The starting design is an antibody Fv that sits against helices and neighbouring loops of the plant protein BOLA2.

Target sequence: MVTKEQVEASLTSKLKPIHLEVIDISGGCGSSFEVEVVSEQFEGKRLLERHRMVNAALEEEMKEIHALSIKKAQTPQQWKPPSQDSATLTKDA

Starting design: VH: QVQLVQSGAEVKKPGSSVKVSCKASGYTFRLATIHWVRQAPGQGLEWMGEILLINGLTDYNQRFKGRVTITADESTSTAYMELSSLRSEDTAVYYCARQNTGTKSIEVIWGQGTLVTVSS VL: DIVMTQTPLSLSVTPGQPASISCRSSQSFPEKQTKESLHWYLQKPGQSPQLLIYELSNRASGVPDRFSGSGSGTDFTLKISRVEAEDVGVYYCMQNSPVGITFGQGTKLEIK

Modelled complex:
Amino acid sequence: MVTKEQVEASLTSKLKPIHLEVIDISGGCGSSFEVEVVSEQFEGKRLLERHRMVNAALEEEMKEIHALSIKKAQTPQQWKPPSQDSATLTKDA
Amino acid sequence: QVQLVQSGAEVKKPGSSVKVSCKASGYTFRLATIHWVRQAPGQGLEWMGEILLINGLTDYNQRFKGRVTITADESTSTAYMELSSLRSEDTAVYYCARQNTGTKSIEVIWGQGTLVTVSS
Amino acid sequence: DIVMTQTPLSLSVTPGQPASISCRSSQSFPEKQTKESLHWYLQKPGQSPQLLIYELSNRASGVPDRFSGSGSGTDFTLKISRVEAEDVGVYYCMQNSPVGITFGQGTKLEIK
Repeated sequence: MVTKEQVEASLTSKLKPIHLEVIDISGGCGSSFEVEVVSEQFEGKRLLERHRMVNAALEEEMKEIHALSIKKAQTPQQWKPPSQDSATLTKDA
Repeated sequence: QVQLVQSGAEVKKPGSSVKVSCKASGYTFRLATIHWVRQAPGQGLEWMGEILLINGLTDYNQRFKGRVTITADESTSTAYMELSSLRSEDTAVYYCARQNTGTKSIEVIWGQGTLVTVSS
Repeated sequence: DIVMTQTPLSLSVTPGQPASISCRSSQSFPEKQTKESLHWYLQKPGQSPQLLIYELSNRASGVPDRFSGSGSGTDFTLKISRVEAEDVGVYYCMQNSPVGITFGQGTKLEIK
């Protein structure tokens, strides 16, 4: 069973994101996930290449995951975090 | 082990469309990308576009100005390239190429090519 | 579009001798992405193209170590330390960057 924490760990290790959101959309079964990834490594990459980078980072998890939805794959410059005293949030919906 | 088998040669009139298929035999890598590349007689290679099989995300060479459409049918392990508004300059061999990108390596396997001849 | 210019366009080599093929891009790639952007393909007579070198200097599976790739900036080179009869064909450099994918015009390698 793939956990949200496993997906988070793999994406963090490989892509070193400044913002990462992982949601298990299979009701906790670990079979379907939604991800948002903001990383400097996406700079100068076409959208399709960014998706390939996310998939490659999850190569092992994808052996057991049935579905992966990449909601965002952005550079820090594309991502405009909200201005508050708390954690940064994305504004693209 | 994995082979890409393309549909057969076609002869088309200017102004018509052609749809070339590319079927993966063996097993299917759901994370693979299919590229389409053409080669006019005696000429070099020209990239047309690509599709990521898992989600259908595409990217196209802007030089074709929307004349190319790339699709895939995961249930049959087949990718398609359709080129519309054909001109004589579109006479070429059309290749599909499957790219698997792993953590440390890139593998690319090419189909056998499909000759499309556009003549009046 | 980034134009990739290969020189020479044709090369005739005595077996066992080295060969060198140059590829020049019309624009520089983003500095962190130069290595990732540059690849080489070989199309042997009557065959489909095959990946030879990916990401500047990595040999594809089954490619002998007599093939090597290098370069920086806008200038890239494919070297064959000792040409063999099986090396005949057309060599293409290819760039993959934010503006798209383009190939060089090809270099035909023949045996003398």

The heavy chain (HC) covers the target from R46 to H66, while the light chain (LC) meets the loop from E43 to R46. Numbering is sequential along each chain and follows no antibody scheme. All structures and binding effects here are computed, and none is measured. Each step makes one or more replacements in the parent sequence, the best design so far, and they carry forward only if predicted binding improves.

Step 1. HC R30 hydrogen-bonds to the backbone of target M62, I65 and H66. With HC R30N, does the binder become less sticky toward the target?

Result: Yes, it is predicted to be less sticky. The variant cannot be placed reliably, but asparagine is probably too short to reach the backbone carbonyls available to arginine.

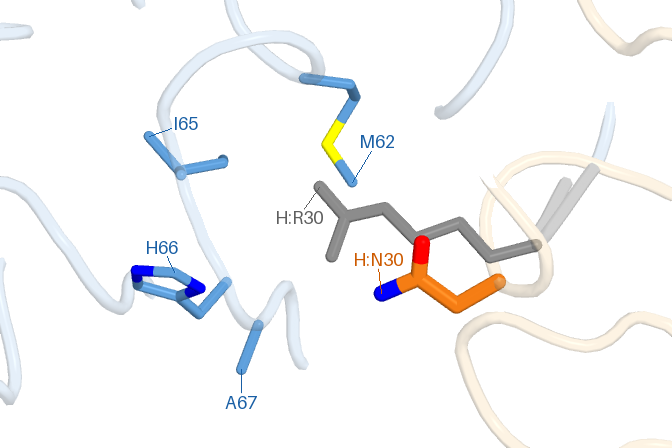
HC R30N near target M62, I65, H66 and A67, with the old side chain gray, the new one orange and target residues blue. These views use one predicted model apiece and draw its polar contacts as dashes; a bond that most other predictions lack is treated as absent in the text.

Step 2. HC T33 hydrogen-bonds to target R52, and LC P98 rests against target G44. Should HC T33S + LC P98A be prioritized when choosing binders to make?

Result: Yes, predicted binding rises, and this becomes the parent sequence. HC S33 keeps the bond, while LC A98 adds a backbone hydrogen bond with target G44, plausibly through the amide hydrogen that proline lacks. HC T101 now contacts target R52, and LC S97 loses its bond to target R46. This step alone cannot divide the credit.

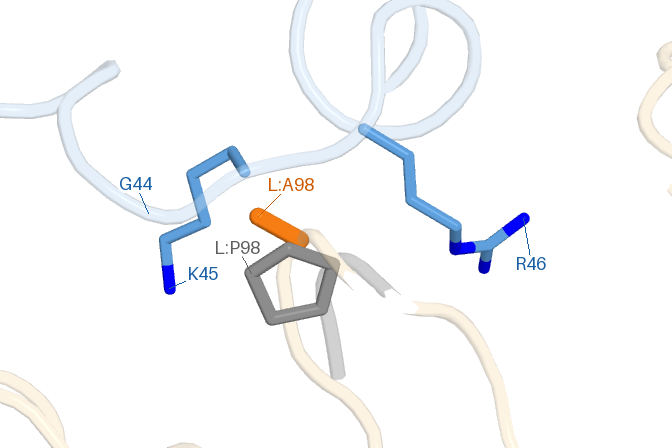
LC P98A beside target G44, K45 and R46.

Step 3. LC S37 has no lasting target contact. Does the LC S37G variant bind less well than the parent sequence?

Result: No, it is predicted to bind better and is kept. Glycine makes no lasting contact either, so the contacts do not explain the gain.

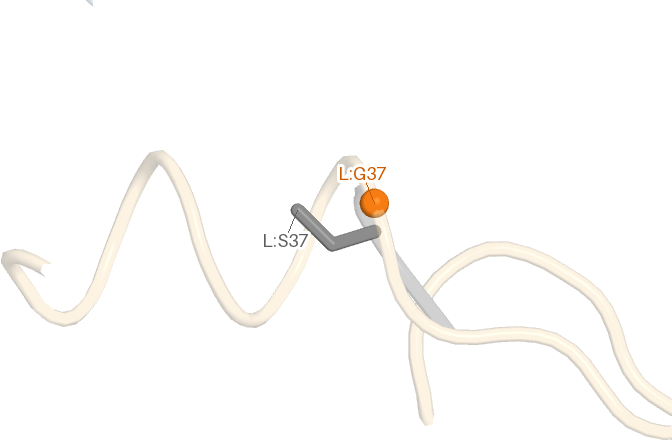
LC S37G, with no target residue near enough to draw.

Step 4. LC A98 lies against target G44 and shares a backbone hydrogen bond with it. Can LC A98P be regarded as beneficial for engaging the target?

Result: No, it is predicted to be detrimental. Proline keeps the packing but loses the bond, which suggests that a free backbone NH helps in this parent sequence.

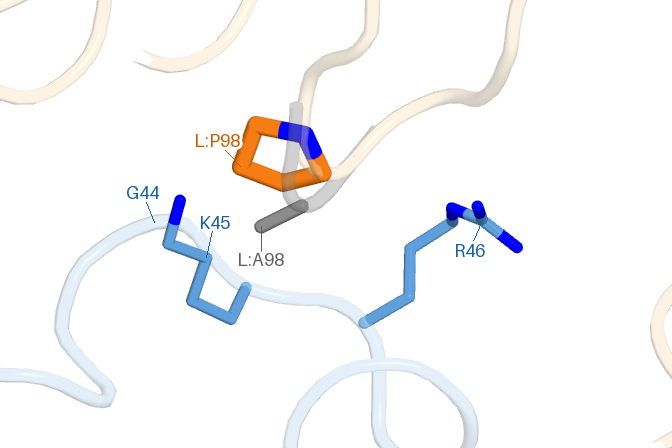
LC A98P beside target G44, K45 and R46.

Step 5. HC E50 forms salt bridges with target R46 and R52 and leans on target L48. Is HC E50A likely to harm binding?

Result: Yes, the predicted harm is large. Alanine only grazes target L48. Hydrogen bonds also disappear from HC R30 to target M62, HC S33 to target R52 and LC N96 to target R46, although LC A98 gains a backbone bond to that same R46. In this background, the glutamate seems to support a wider polar network.

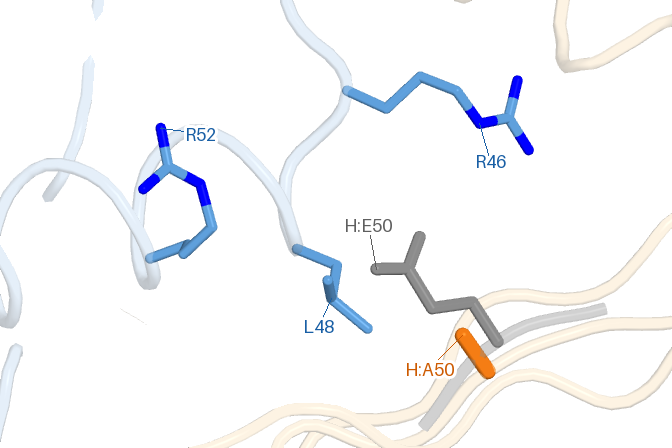
HC E50A among target R46, L48 and R52.

Step 6. HC D59 forms a salt bridge with target R46, HC I51 and T58 brush target L48, and HC G102 skims target A56 and E59. Would HC I51R + T58V + D59S + G102Y strengthen the binder's grip?

Result: No, the modelled grip is far weaker, and no dependable pose emerges. Losing the salt bridge or crowding the loops with larger residues could each be responsible.

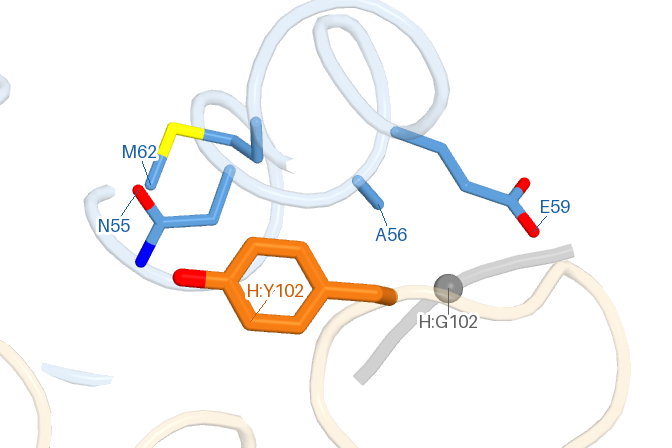
HC G102Y near target N55, A56, E59 and M62.

Step 7. HC L57 nestles against target L47, L48 and H51, while HC H35 makes no consistent contact. With HC H35Q + L57N, does the binder become less sticky?

Result: Yes, it is predicted to be much less sticky, and its placement is uncertain. A polar amide probably suits the target's leucine patch poorly, though the replacement at HC 35 may also contribute.

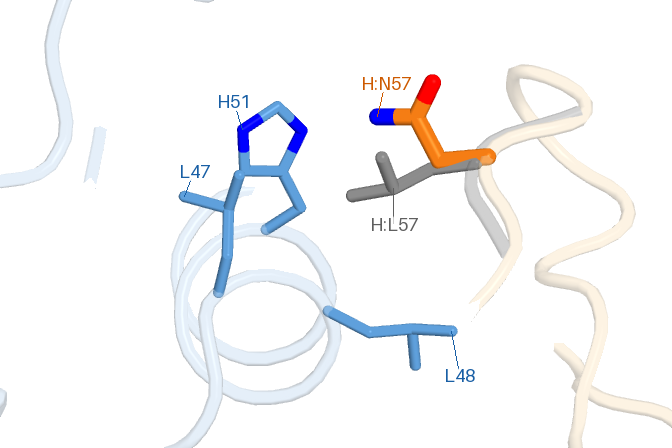
HC L57N, laid onto the earlier design's pose, with target L47, L48 and H51.

Step 8. LC N96 hydrogen-bonds to target R46 and E49. LC G100 grazes target R46, HC G102 grazes target A56 and E59, and HC A32 has no stable contact. Should HC A32G + HC G102R + LC N96D + LC G100L be prioritized?

Result: No, predicted binding falls sharply. LC D96 puts a negative charge beside target E49 in place of the hydrogen bonds, and LC A98 loses its hold on target G44. HC R102 only brushes target E59, while the other new residues make no lasting contact. Repulsion is a plausible cause, but it is not isolated.

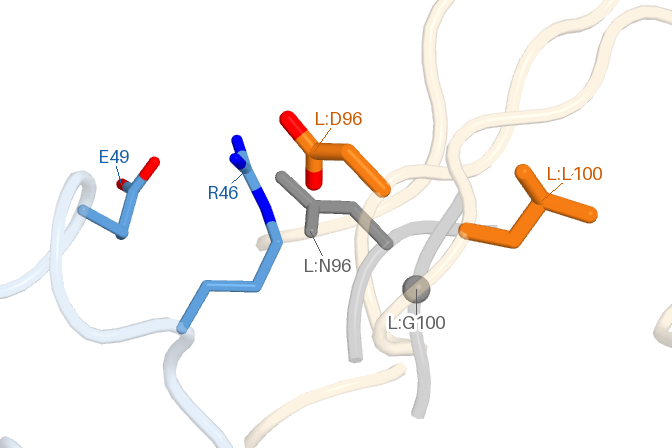
LC N96D + G100L near target R46 and E49.

Step 9. HC N55 hydrogen-bonds to target H51. Does the HC N55T variant bind less well than the parent sequence?

Result: Yes, it is predicted to bind less well. Threonine keeps no regular contact, probably because its shorter, branched side chain cannot reach the histidine.

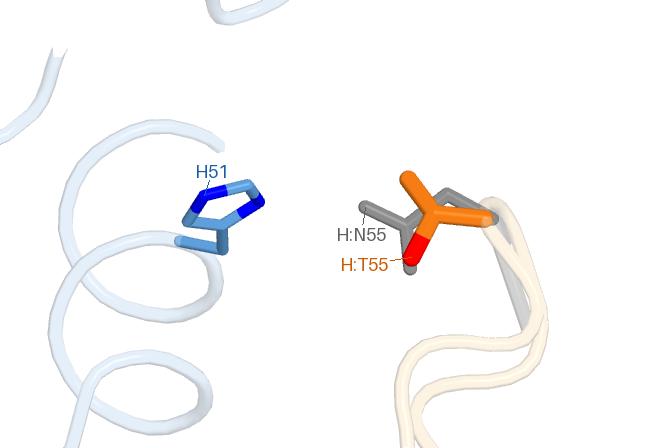
HC N55T beside target H51.

Step 10. HC E50 still pairs with target R46 and R52 and touches target L48. Can HC E50L be regarded as beneficial?

Result: No, it is predicted to be highly detrimental, with no trustworthy pose. Leucine presumably leaves bulk near the target's arginines without offering a compensating charge.

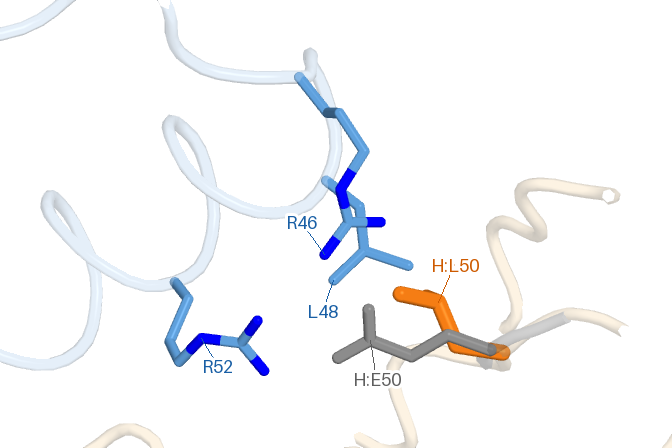
HC E50L, laid onto the earlier design's pose, with target R46, L48 and R52.

Step 11. HC S33 hydrogen-bonds to target R52, HC E50 bridges target R46 and R52, LC A98 bonds with the backbone of target G44, and HC L53 has no persistent contact. Is HC S33T + HC E50A + HC L53A + LC A98P likely to be harmful?

Result: No, it is predicted to be beneficial and becomes the parent sequence. The backbones of LC P98 and HC T101 now hydrogen-bond to target R46 and R52 respectively, and HC L31 gains packing against target N55. HC T33 and A50 touch only lightly, and LC N96 loses its bonds to target R46 and E49.

HC E50A and LC A98P each lower predicted binding alone, so their effects depend on context. Trimming the HC loop may let the interface resettle around backbone bonds, but no single replacement can be credited.

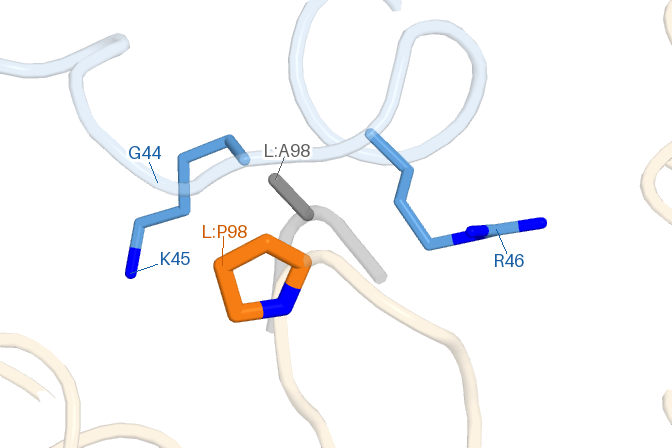
LC A98P with target G44, K45 and R46.

Step 12. HC L31 lies against target N55, E59 and M62. Would HC L31R strengthen the grip?

Result: No, the predicted grip weakens. Arginine retains only target E59, and HC R30 loses its bonds to target M62 and I65, although HC I54 picks up target N55. Leucine's fit may help position the neighbouring HC R30.

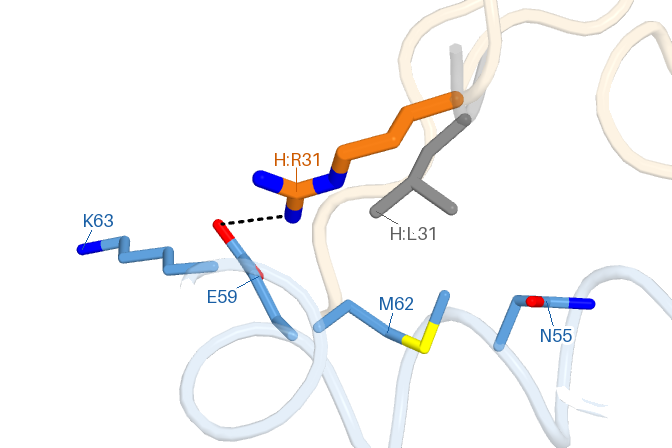
HC L31R near target N55, E59, M62 and K63.

Step 13. HC L31 has the same partners, HC Q99 skims target E49 and R52, LC V99 skims target R46, and HC K104 has no stable contact. With HC L31F + HC Q99E + HC K104P + LC V99T, does the binder become less sticky?

Result: Yes, it is computed to be far less sticky. HC F31 contacts only target M62, HC I54 again meets target N55, and HC R30 loses its bonds to the target backbone. HC E99 brings like charge close to target E49, while contacts at the other replaced positions are unchanged. Both a displaced loop and repulsion may contribute.

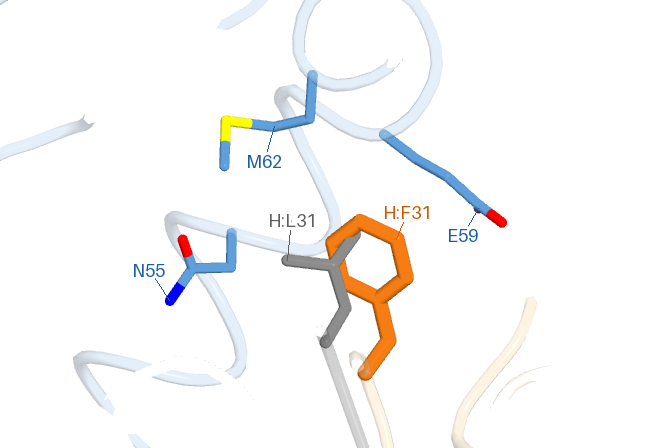
HC L31F near target N55, E59 and M62.

Step 14. HC R30 bonds to the target backbone, HC L57 covers target L47, L48 and H51, HC D59 pairs with target R46, and HC Q99 grazes target E49 and R52. Should HC R30W + L57I + D59Y + Q99H be prioritized?

Result: No, predicted binding drops steeply, and the pose is unresolved. Aromatic rings are unlikely to reproduce the arginine's bonding or the aspartate's salt bridge, though the individual costs are unknown.

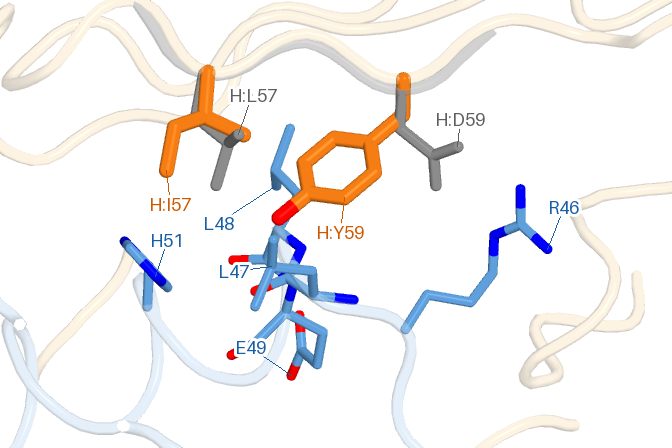
HC D59Y + L57I, laid onto the earlier design's pose, with target R46, L47, L48, E49 and H51.

Step 15. HC T33 lightly touches target L48 and R52, while LC P98 rests on target G44 and bonds through its backbone to target R46. Does HC T33S + LC P98Q bind less well than the parent sequence?

Result: Yes, it is expected to bind less well. The new residues keep those contacts, but HC L31 leaves target N55 and HC T101 loses its bond to target R52. The cost seems to come from shifts elsewhere in the interface.

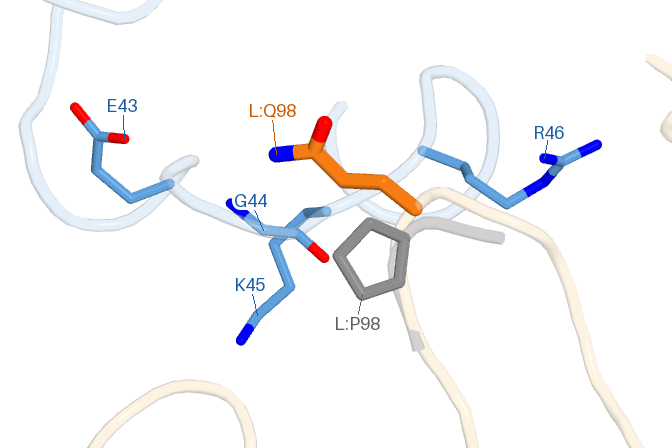
LC P98Q beside target E43, G44, K45 and R46.

Step 16. LC P98 contacts target G44 and R46, and LC G100 just reaches target R46. Can LC P98S + G100S be regarded as beneficial?

Result: No, it is predicted to be detrimental. The contacts are unchanged and do not explain this. Proline and glycine have unusual backbone preferences, so loop shape may matter.

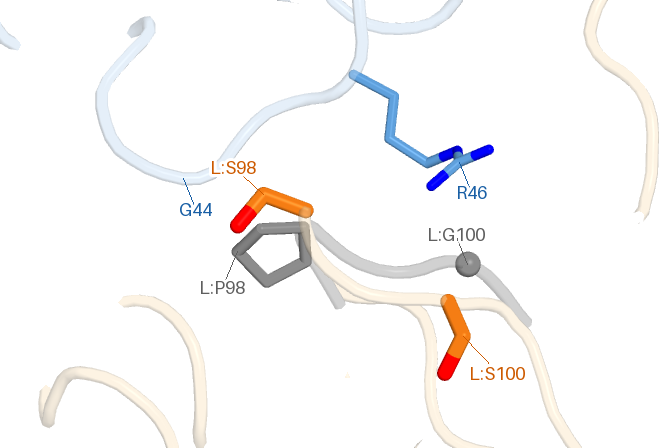
LC P98S + G100S near target G44 and R46.

Step 17. HC D59 and LC E36 form salt bridges with target R46 and K45 respectively, the HC T101 backbone bonds to target R52, and HC A50 brushes target L48. Is HC A50M + HC D59S + HC T101R + LC E36N likely to be harmful?

Result: Yes, it is predicted to be very harmful, with no reliable placement. Removing acids and adding an arginine probably spoils the charge match with this basic patch.

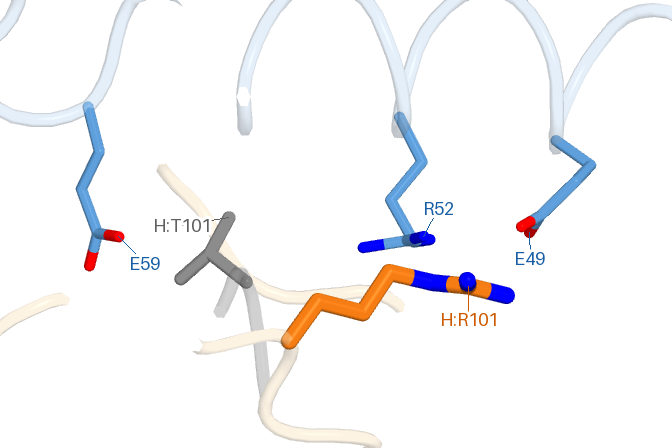
HC T101R, laid onto the earlier design's pose, with target E49, R52 and E59.

Step 18. HC L57 sits against target L47, L48 and H51, and HC T58 grazes target L48. Would HC L57Y + T58L strengthen the grip?

Result: No, the predicted grip weakens greatly, and the new contacts are uncertain. Tyrosine may be too large for the leucine's place, but its effect cannot be separated from its neighbour's.

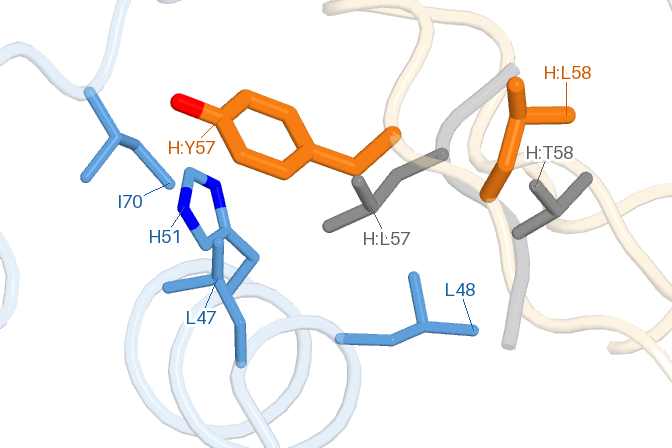
HC L57Y + T58L near target L47, L48, H51 and I70.

The best design comes from step 11, with a confidently modelled interface and far better predicted binding than the start. Because the replacements of step 2 are reversed, it differs from the start only by HC E50A + HC L53A + LC S37G.

Final design: VH: QVQLVQSGAEVKKPGSSVKVSCKASGYTFRLATIHWVRQAPGQGLEWMGAILAINGLTDYNQRFKGRVTITADESTSTAYMELSSLRSEDTAVYYCARQNTGTKSIEVIWGQGTLVTVSS VL: DIVMTQTPLSLSVTPGQPASISCRSSQSFPEKQTKEGLHWYLQKPGQSPQLLIYELSNRASGVPDRFSGSGSGTDFTLKISRVEAEDVGVYYCMQNSPVGITFGQGTKLEIK

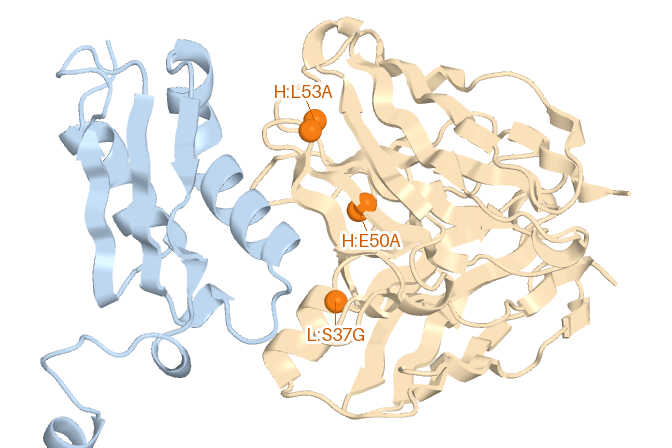
The final complex, with the target pale blue, the binder pale orange and side chains that differ from the start as orange spheres.

Against this target, the predictions favor a long hydrogen-bond donor, arginine, at HC 30 to reach the backbone of target M62, I65 and H66, with leucine beside it at HC 31. Leucines at HC 52 and 57 cover the patch around target L48, and asparagine at HC 55 reaches target H51. Acids at HC 59 and LC 36 complement target R46 and K45, while the backbones of LC P98 and HC T101 hold target R46 and R52. Single replacements support the choices at HC 30, 31 and 55, whereas the others rest on modelled contacts or combined replacements.

The predictions also favor small residues with little direct contact: glycine at LC 37, and alanines at HC 50 and 53 within the step 11 combination. They disfavor removing the HC 50 glutamate by itself and, on evidence mostly from combined replacements, placing acids near target E49, losing the acid at HC 59, or exchanging the leucines at HC 31 and 57 for bulkier or polar side chains.